The target was an AsnC family transcriptional regulator, possibly a single domain of it, with this sequence: MALDNLSRILLSELVEDGRASHIKLAERIGLSATAVARRQRALEEEGVIVGYHARLSQKVLGLGVTVIIRLALNSQSEDALSAFEKAVAKCPSVLRCFLMSGEDDYLLTVVARDVEDFEHVHKTQLSRLPHVARIQSSFALRQVIERPVLPPLQSGEGRHGQADRERRTPRQMT

The starting design was a 72-residue minibinder: GPEIIIEPLPGNRFRARIISRIRDPDGNKVFEFTIELVAPDTPENRRFLERFIAMARRFHRFYAPLIRARHQ

Modelled complex:
């Protein structure tokens, strides 16, 4: 699905400031506030915007430890994967869980206040995950970047504005 | 006890892997956990490594009976 250029700009602005008013957004992107409201609602209805959420500081909240955990299961059956995924969804300290295509089956990001709290997370949450045969824990020393998803540049779809750059006007194409 | 592997890395750093393996009565490994640390090689970080080794021993004592019961 390709986004038109104005929708891409609108999304980029909302990613930076999800509390921006339609008036403020209209000022920044050169549309009327009514046009912004209509576009934003359409993006919500289409599922491009899935929600609005606060971003919280781990540092301020005292969650000083982030651990990257690689897990291998002793079974790759659909039942084993499903059971594991249902269990991990109930672990509040697990921020992310990916099914991996490599040697390990899952990659988790876990947060805790400190090393002793991580031990508690292990005993009360991770130890209950079914079918686990190997756990590798690597402590993150520093979070260098945390970045939200951004709208992609329009690509590979045929009539880009690329051919139009040789023309006299820098009009936005769809 | 856990197997401890420490290797030097470029830039006066080290990688430590603290590996604990839990085996069934026949000697087959049925569970493994590893704690990995990569850090500058300083006395402070060596003391930090000692804390991880202690934690790994506590994890072994916790997991061994749990995993063996589940393996039955």
């Amino acid at each position: 699905m390709a986004l038109d250029n104005l929708s891409r700009i609108l999304l980029s602005e909302l990613v930076e400031d999800g509390r921006a008013s339609h008036i403020k957004l209209a000022e920044r992107i050169g549309l009327s506030a009514t046009a912004v409201a209509r576009r934003q609602r359409a993006l919500e209805e289409e599922g491009v915007i899935v929600g609005y959420h606060a971003r919280l500081s781990q540092k301020v909240l005292g969650l000083g430890v982030t651990v990257i955990i690689r897990l291998a299961l002793n079974s790759q059956s659909e039942d084993a994967l499903s059971a594991f995924e249902k269990a991990v969804a109930k672990c509040p300290s697990v921020l992310r869980c990916f099914l991996m295509s490599g040697e390990d089956d899952y990659l988790l990001t876990v947060v805790a206040r400190d090393v002793e709290d991580f031990e508690h997370v292990h005993k009360t949450q991770l130890s209950r995950l079914p079918h686990v045969a190997r756990i590798q824990s690597s402590f993150a020393l520093r979070q260098v970047i945390e970045r939200p998803v951004l709208p992609p540049l329009q690509s590979g779809e045929g009539r880009h504005g690329q051919a139009d750059r040789e023309r006299r006007t820098p009009r936005q194409m769809t | 006890g856990p197997e401890i592997i420490i290797e030097p890395l470029p830039g006066n750093r080290f990688r430590a892997r603290i590996i604990s393996r839990i085996r069934d009565p026949d000697g087959n490994k049925v569970f493994e956990f590893t704690i990995e640390l990569v850090a500058p090689d300083t006395p402070e970080n060596r003391r930090f490594l000692e804390r991880f080794i202690a934690m790994a021993r506590r994890f072994h004592r916790f997991y061994a009976p749990l995993i063996r019961a589940r393996h039955q």

No binder here was made or tested; all structures and binding effects were computed.

In the starting model, the binder's third strand lay alongside a target strand, with binder E32, T34 and E36 forming backbone hydrogen bonds to target A133, I135 and S137. Between them, binder F31, F33 and I35 covered a nonpolar stretch made of target V132, A133, I135 and F139.

The binder's first helix rested against a target helix. Binder F48, F52 and M55 gathered around target V115, while F59, F62 and Y63 followed the target surface from F118 to S127. Binder R58 formed a salt bridge with target E119, and Y63 and R70 hydrogen-bonded to target H122 and the S127 backbone, respectively. All swaps were in the binder, and every residue numbered 115 or higher belongs to the target.

## Variant 1

With E to D at position 36 and F to L at position 62, predicted affinity went down relative to the start. The shorter D36 kept its backbone bond to target S137 but lost the hydrogen bonds to Q136 and S138, probably for lack of reach. L62 retained target K123 and traded S127 for H122. Either swap could have caused the decline.

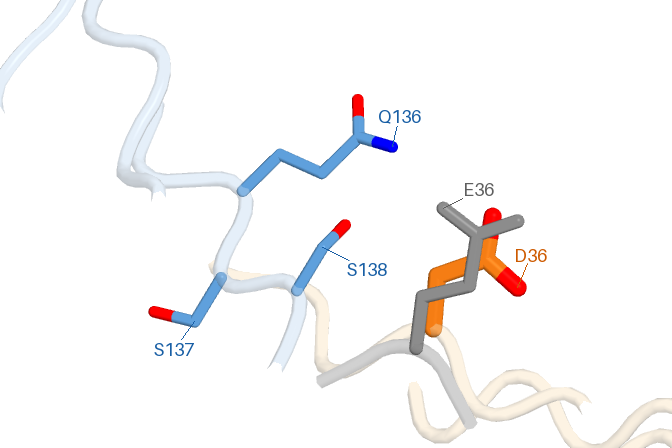
E to D at position 36 near target Q136, S137 and S138, with the old side chain gray, the new one orange and target residues blue. In every panel, a dashed line is a polar contact in that particular model; the discussion ignores those that don't recur across predictions.

## Variant 2

Once F to Y at position 59 was introduced, the modelled interaction weakened. The ring still met target E119 and H122 but no longer F118. Tyrosine adds only a hydroxyl, so the extra length or polarity was probably awkward between the two helices.

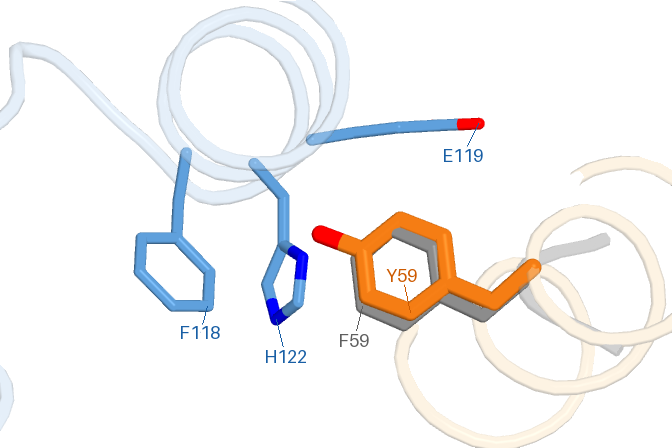
F to Y at position 59, with target F118, E119 and H122.

## Variant 3

The sequence containing I to S at position 35 was predicted to bind more loosely. I35 had rested against target F139, whereas the small serine only grazed S137. Binder M55 also left F139 and E36 lost its bond to target Q136, losses that new contacts from binder F33 and F48 apparently did not repay.

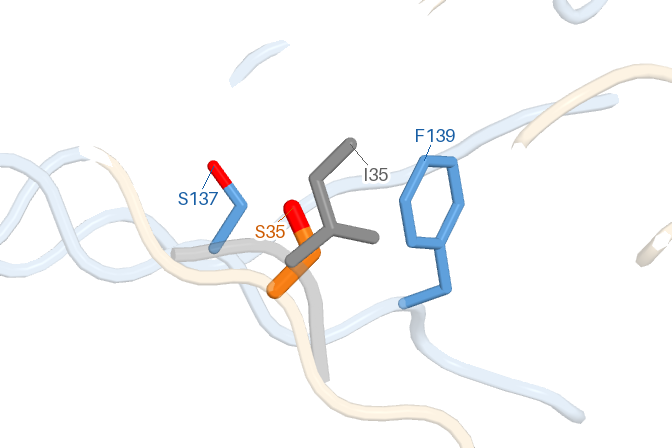
I to S at position 35, beside target S137 and F139.

## Variant 4

With E to R at position 32 and F to V at position 59, computed engagement was comparable to the start, which remained the best design so far. R32 preserved the strand pairing but put a positive charge near target R134. V59 kept target H122 and lost F118 and E119. These apparent drawbacks did not explain the level result.

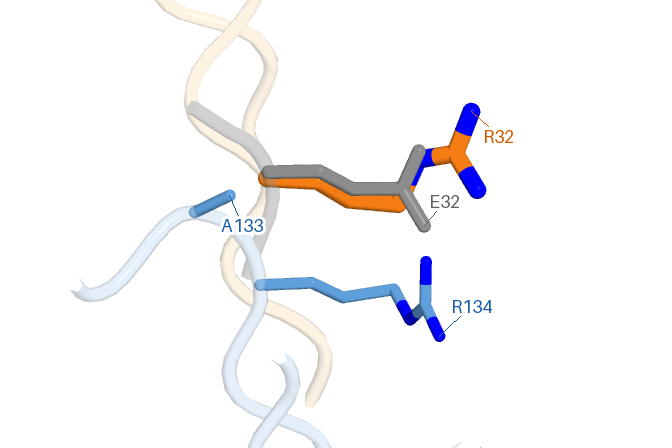
E to R at position 32, next to target A133 and R134.

## Variant 5

Under F to Y at position 31 and Y to W at position 63, predicted affinity fell. Y31 lost contact with target I135, and W63 stayed against H122 and S127 without the hydrogen bond to H122. Binder R70 also released the target backbone. Both nonpolar and polar contacts suffered, and neither swap could be singled out.

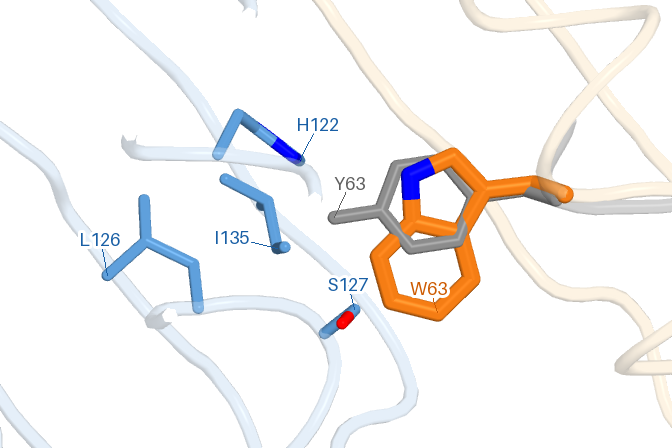
Y to W at position 63, among target H122, L126, S127 and I135.

## Variant 6

After Y to F at position 63, the computed interaction grew weaker. Removing the hydroxyl removed the hydrogen bond to target H122, and the ring exchanged H122 and S127 for K123. Binder M55 also shifted away from target V115 and F139. The bond may have helped hold the helices in register.

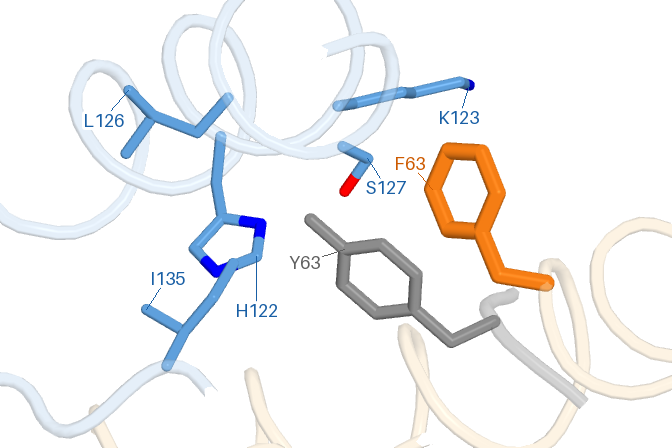
Y to F at position 63, with target H122, K123 and S127 among its neighbors.

## Variant 7

The variant carrying I to H at position 35 was expected to hold the target less tightly. H35 lay against target S137 instead of F139, and binder E36 lost its hydrogen bond to Q136. Serine had produced both losses too, suggesting that position 35 needed to stay in touch with F139.

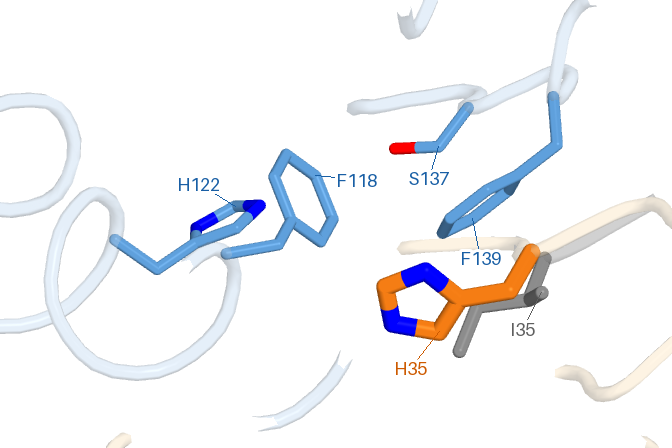
I to H at position 35, near target F118, H122, S137 and F139.

## Variant 8

The effect of F to R at position 31 and F to K at position 59 was a large reduction in predicted engagement. The binder could not be placed reliably, so no contacts could be read. Burying charges where two aromatic rings had sat would plausibly be costly, though this remained an inference.

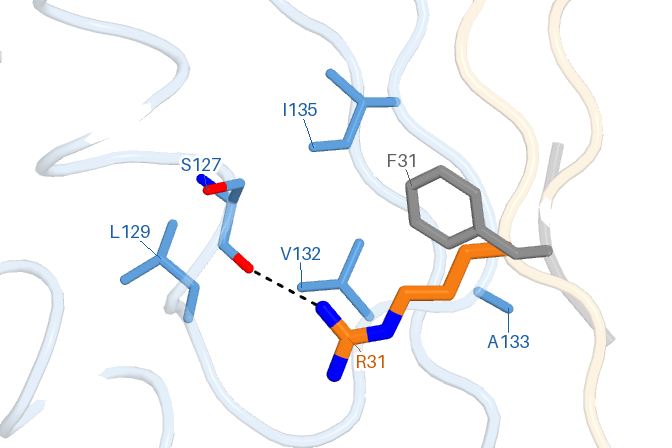
F to R at position 31, shown with target V132, A133 and I135.

## Variant 9

Under F to L at position 59, predicted affinity went up sharply. L59 kept target E119 and H122 and exchanged F118 for K123, while binder F33 and M55 lost contact with target I135 and F139, respectively. The contacts alone did not account for so large a gain; leucine may simply have fitted between the helices more easily than a rigid ring. This became the best design so far, and L59 was carried forward.

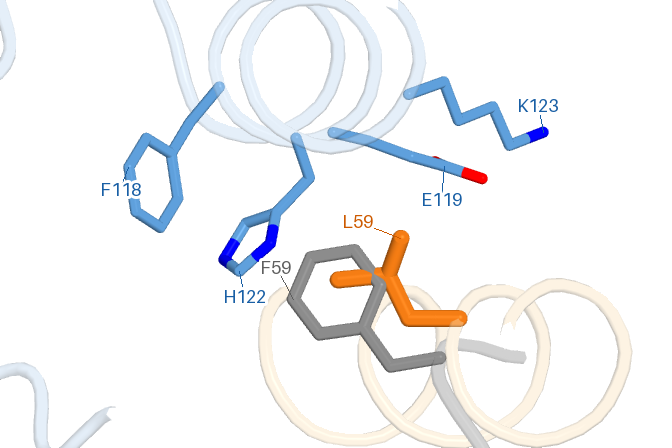
F to L at position 59, facing target F118, E119, H122 and K123.

## Variant 10

Once L to V at position 37 was added, the modelled interaction persisted essentially unaltered. L37 had only brushed target L141, and V37 made no consistent contact, so there was probably little to lose. The swap was not kept.

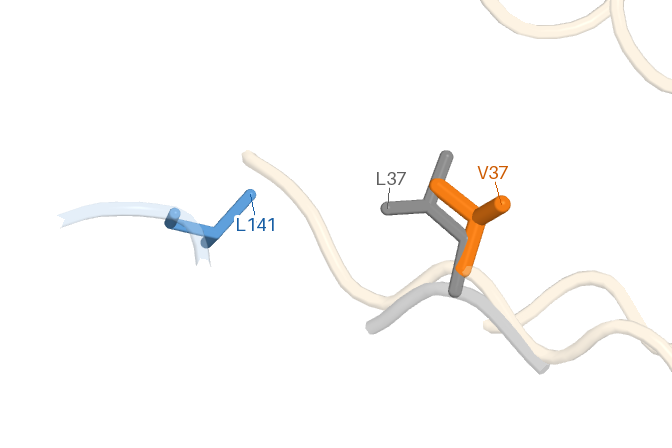
L to V at position 37, with target L141.

## Variant 11

The sequence containing R to H at position 58 and F to L at position 62 was predicted to bind more loosely than the best design so far. H58 replaced the salt bridge to target E119 with a hydrogen bond, as might be expected of a shorter, mostly neutral side chain. L62 again traded target S127 for H122, and binder L59 lost K123. Both variants containing L62 fared worse, but neither isolated it.

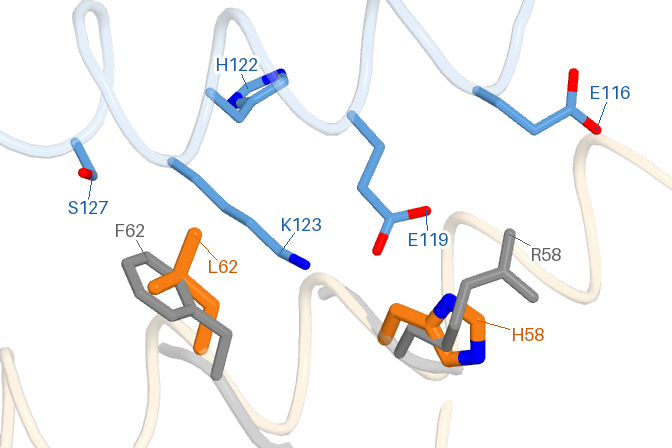
F to L at position 62 and R to H at position 58, along target E119, H122, K123 and S127.

## Variant 12

With E to Q at position 32 and Y to W at position 63, computed engagement was about the same, and neither swap was retained. Q32 left target R134 but kept its backbone bonds. W63 lay against target L126, S127 and I135 and, unlike in variant 5, hydrogen-bonded to H122. Its ring NH could plausibly stand in for the tyrosine hydroxyl.

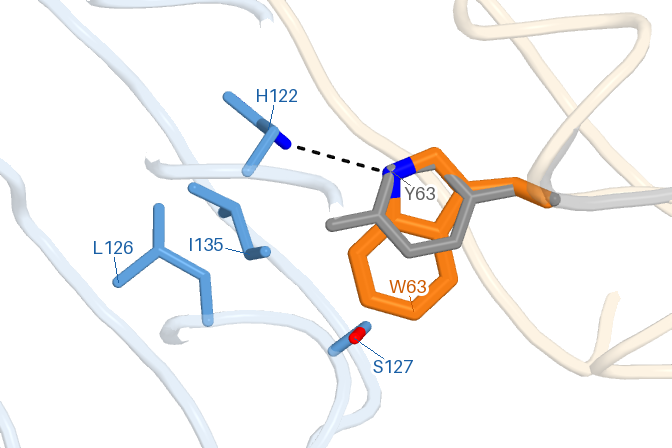
Y to W at position 63, beside target H122, L126, S127 and I135.

## Variant 13

Under F to W at position 62, predicted affinity held steady. The larger ring stayed on target K123 and gave up S127. A broad aromatic face against the lysine's hydrocarbon stem may have been sufficient, but the extra bulk brought no evident benefit, so F62 stayed.

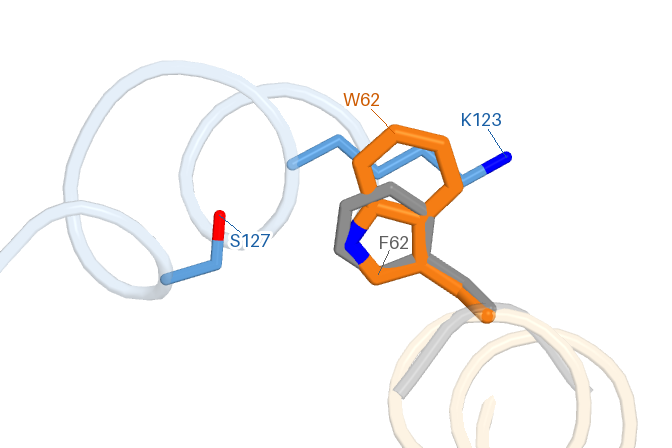
F to W at position 62, near target K123 and S127.

## Variant 14

When F to I at position 52 and L to E at position 66 were introduced, the modelled interaction hardly changed. I52 touched target V115 and F139 as the ring had, and E66 lost only a glancing contact with S127. Binder A39 reached target L141 and F48 reached F139, while T34 left Q136. These small shifts may have balanced out, and the pair was not kept.

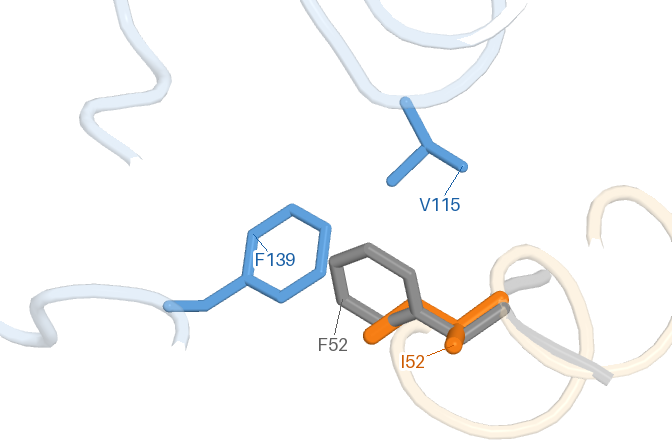
F to I at position 52, with target V115 and F139.

## Variant 15

The sequence with E to D at position 36 and L to F at position 59 was predicted to bind far more loosely. D36 kept the backbone bond to target S137, the only contact E36 made in this comparison, while F59 lost target K123. Given variant 9, undoing the leucine was the likely main cause, although D36 may have contributed.

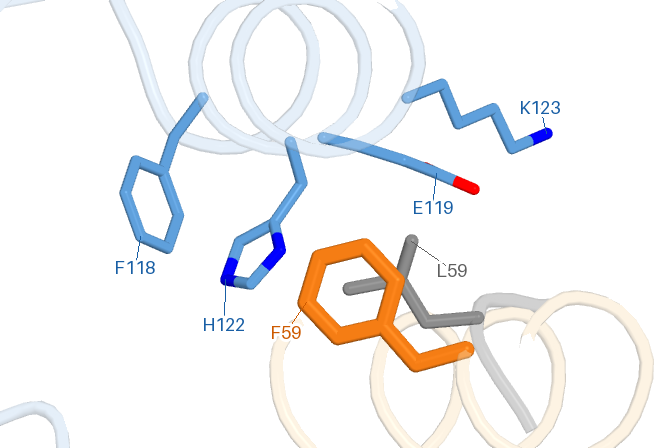
L to F at position 59, opposite target F118, E119, H122 and K123.

## Variant 16

Together, I to N at position 35 and F to I at position 52 improved predicted engagement. N35 stayed against target F139, which serine and histidine had not, and I52 retained V115 and F139. Binder E36 gained a backbone bond to F139, while F33 and A39 picked up target I135 and L141, respectively. The longer strand pairing may explain the gain, but neither swap was tried alone. Both were carried forward in the new best design so far.

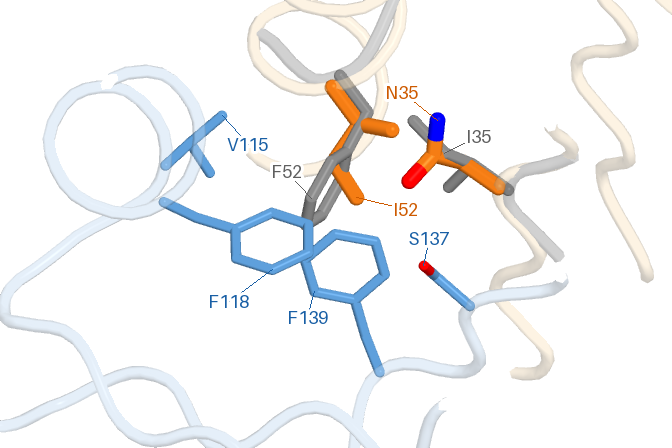
F to I at position 52 and I to N at position 35, around target V115, F118, S137 and F139.

## Variant 17

With T to F at position 34, predicted affinity stayed level. F34 preserved the backbone bonds to target I135 and S137 and the contact with Q136, and it also reached R134. This position seemed to contribute mainly through its backbone, and T34 was retained.

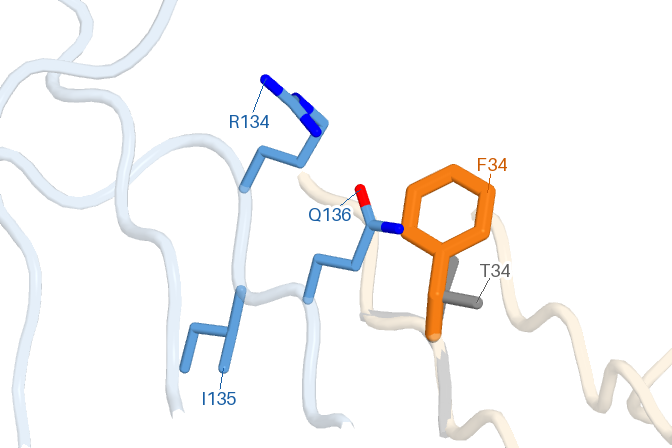
T to F at position 34, alongside target R134, I135 and Q136.

## Variant 18

After V to T at position 30, the computed interaction remained much as it was. These similarly shaped side chains both merely skimmed target A133. Binder T34 lost target Q136 and R70 lost its bond to S127, with no clear cost. The swap was not adopted.

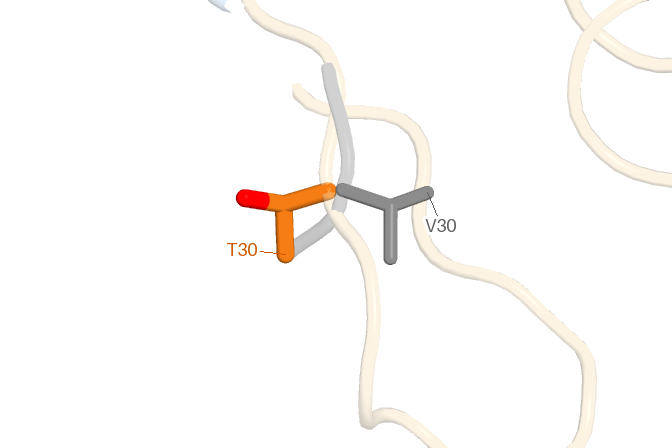
V to T at position 30, with no target residue near enough to draw.

## The final design and what the predictions favored

The best design overall was variant 16, predicted with a confident interface and far better binding than the start. It carried I to N at position 35, F to I at position 52 and F to L at position 59: GPEIIIEPLPGNRFRARIISRIRDPDGNKVFEFTNELVAPDTPENRRFLERIIAMARRLHRFYAPLIRARHQ

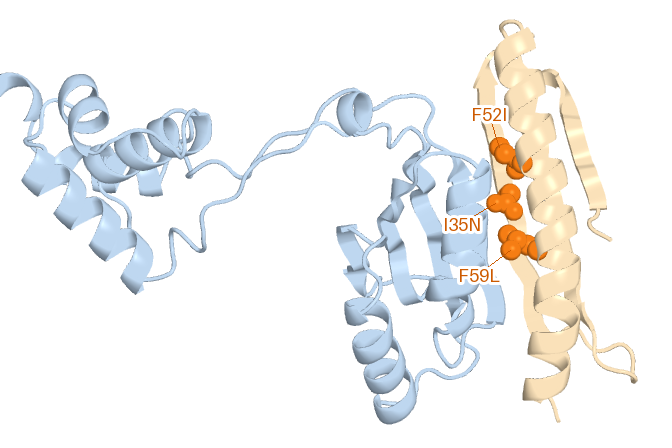
The whole final complex, with the target pale blue, the binder pale orange and side chains that differ from the start as orange spheres.

The predictions favored a binder that paired with the target's strand while covering the neighboring helix. Binder positions 32, 34 and 36 supplied backbone bonds from target A133 to F139. The first two tolerated the other side chains tried, whereas glutamate at 36 could also reach target S138. Phenylalanines at binder 31 and 33 covered target I135, and position 35 did best when touching F139, as asparagine did in combination with isoleucine at 52.

On the binder's helix, the clearest preference was for leucine at 59, a medium-sized aliphatic side chain against target E119, H122 and K123. Around it, the favored design had nonpolar residues at 48, 52 and 55 over target V115, arginines at 51 and 58 opposite E116 and E119, an aromatic ring at 62 on K123, and a ring at 63 able to hydrogen-bond to H122.

The predictions argued against aromatic rings at binder 59, serine or histidine at 35, and phenylalanine at 63. Positive charges at both 31 and 59 were strongly disfavored. Tyrosine at 31, aspartate at 36, histidine at 58 and leucine at 62 also warranted caution, though each was seen only in paired swaps. Changes at the peripheral positions 30, 37 and 66 made little apparent difference to predicted binding.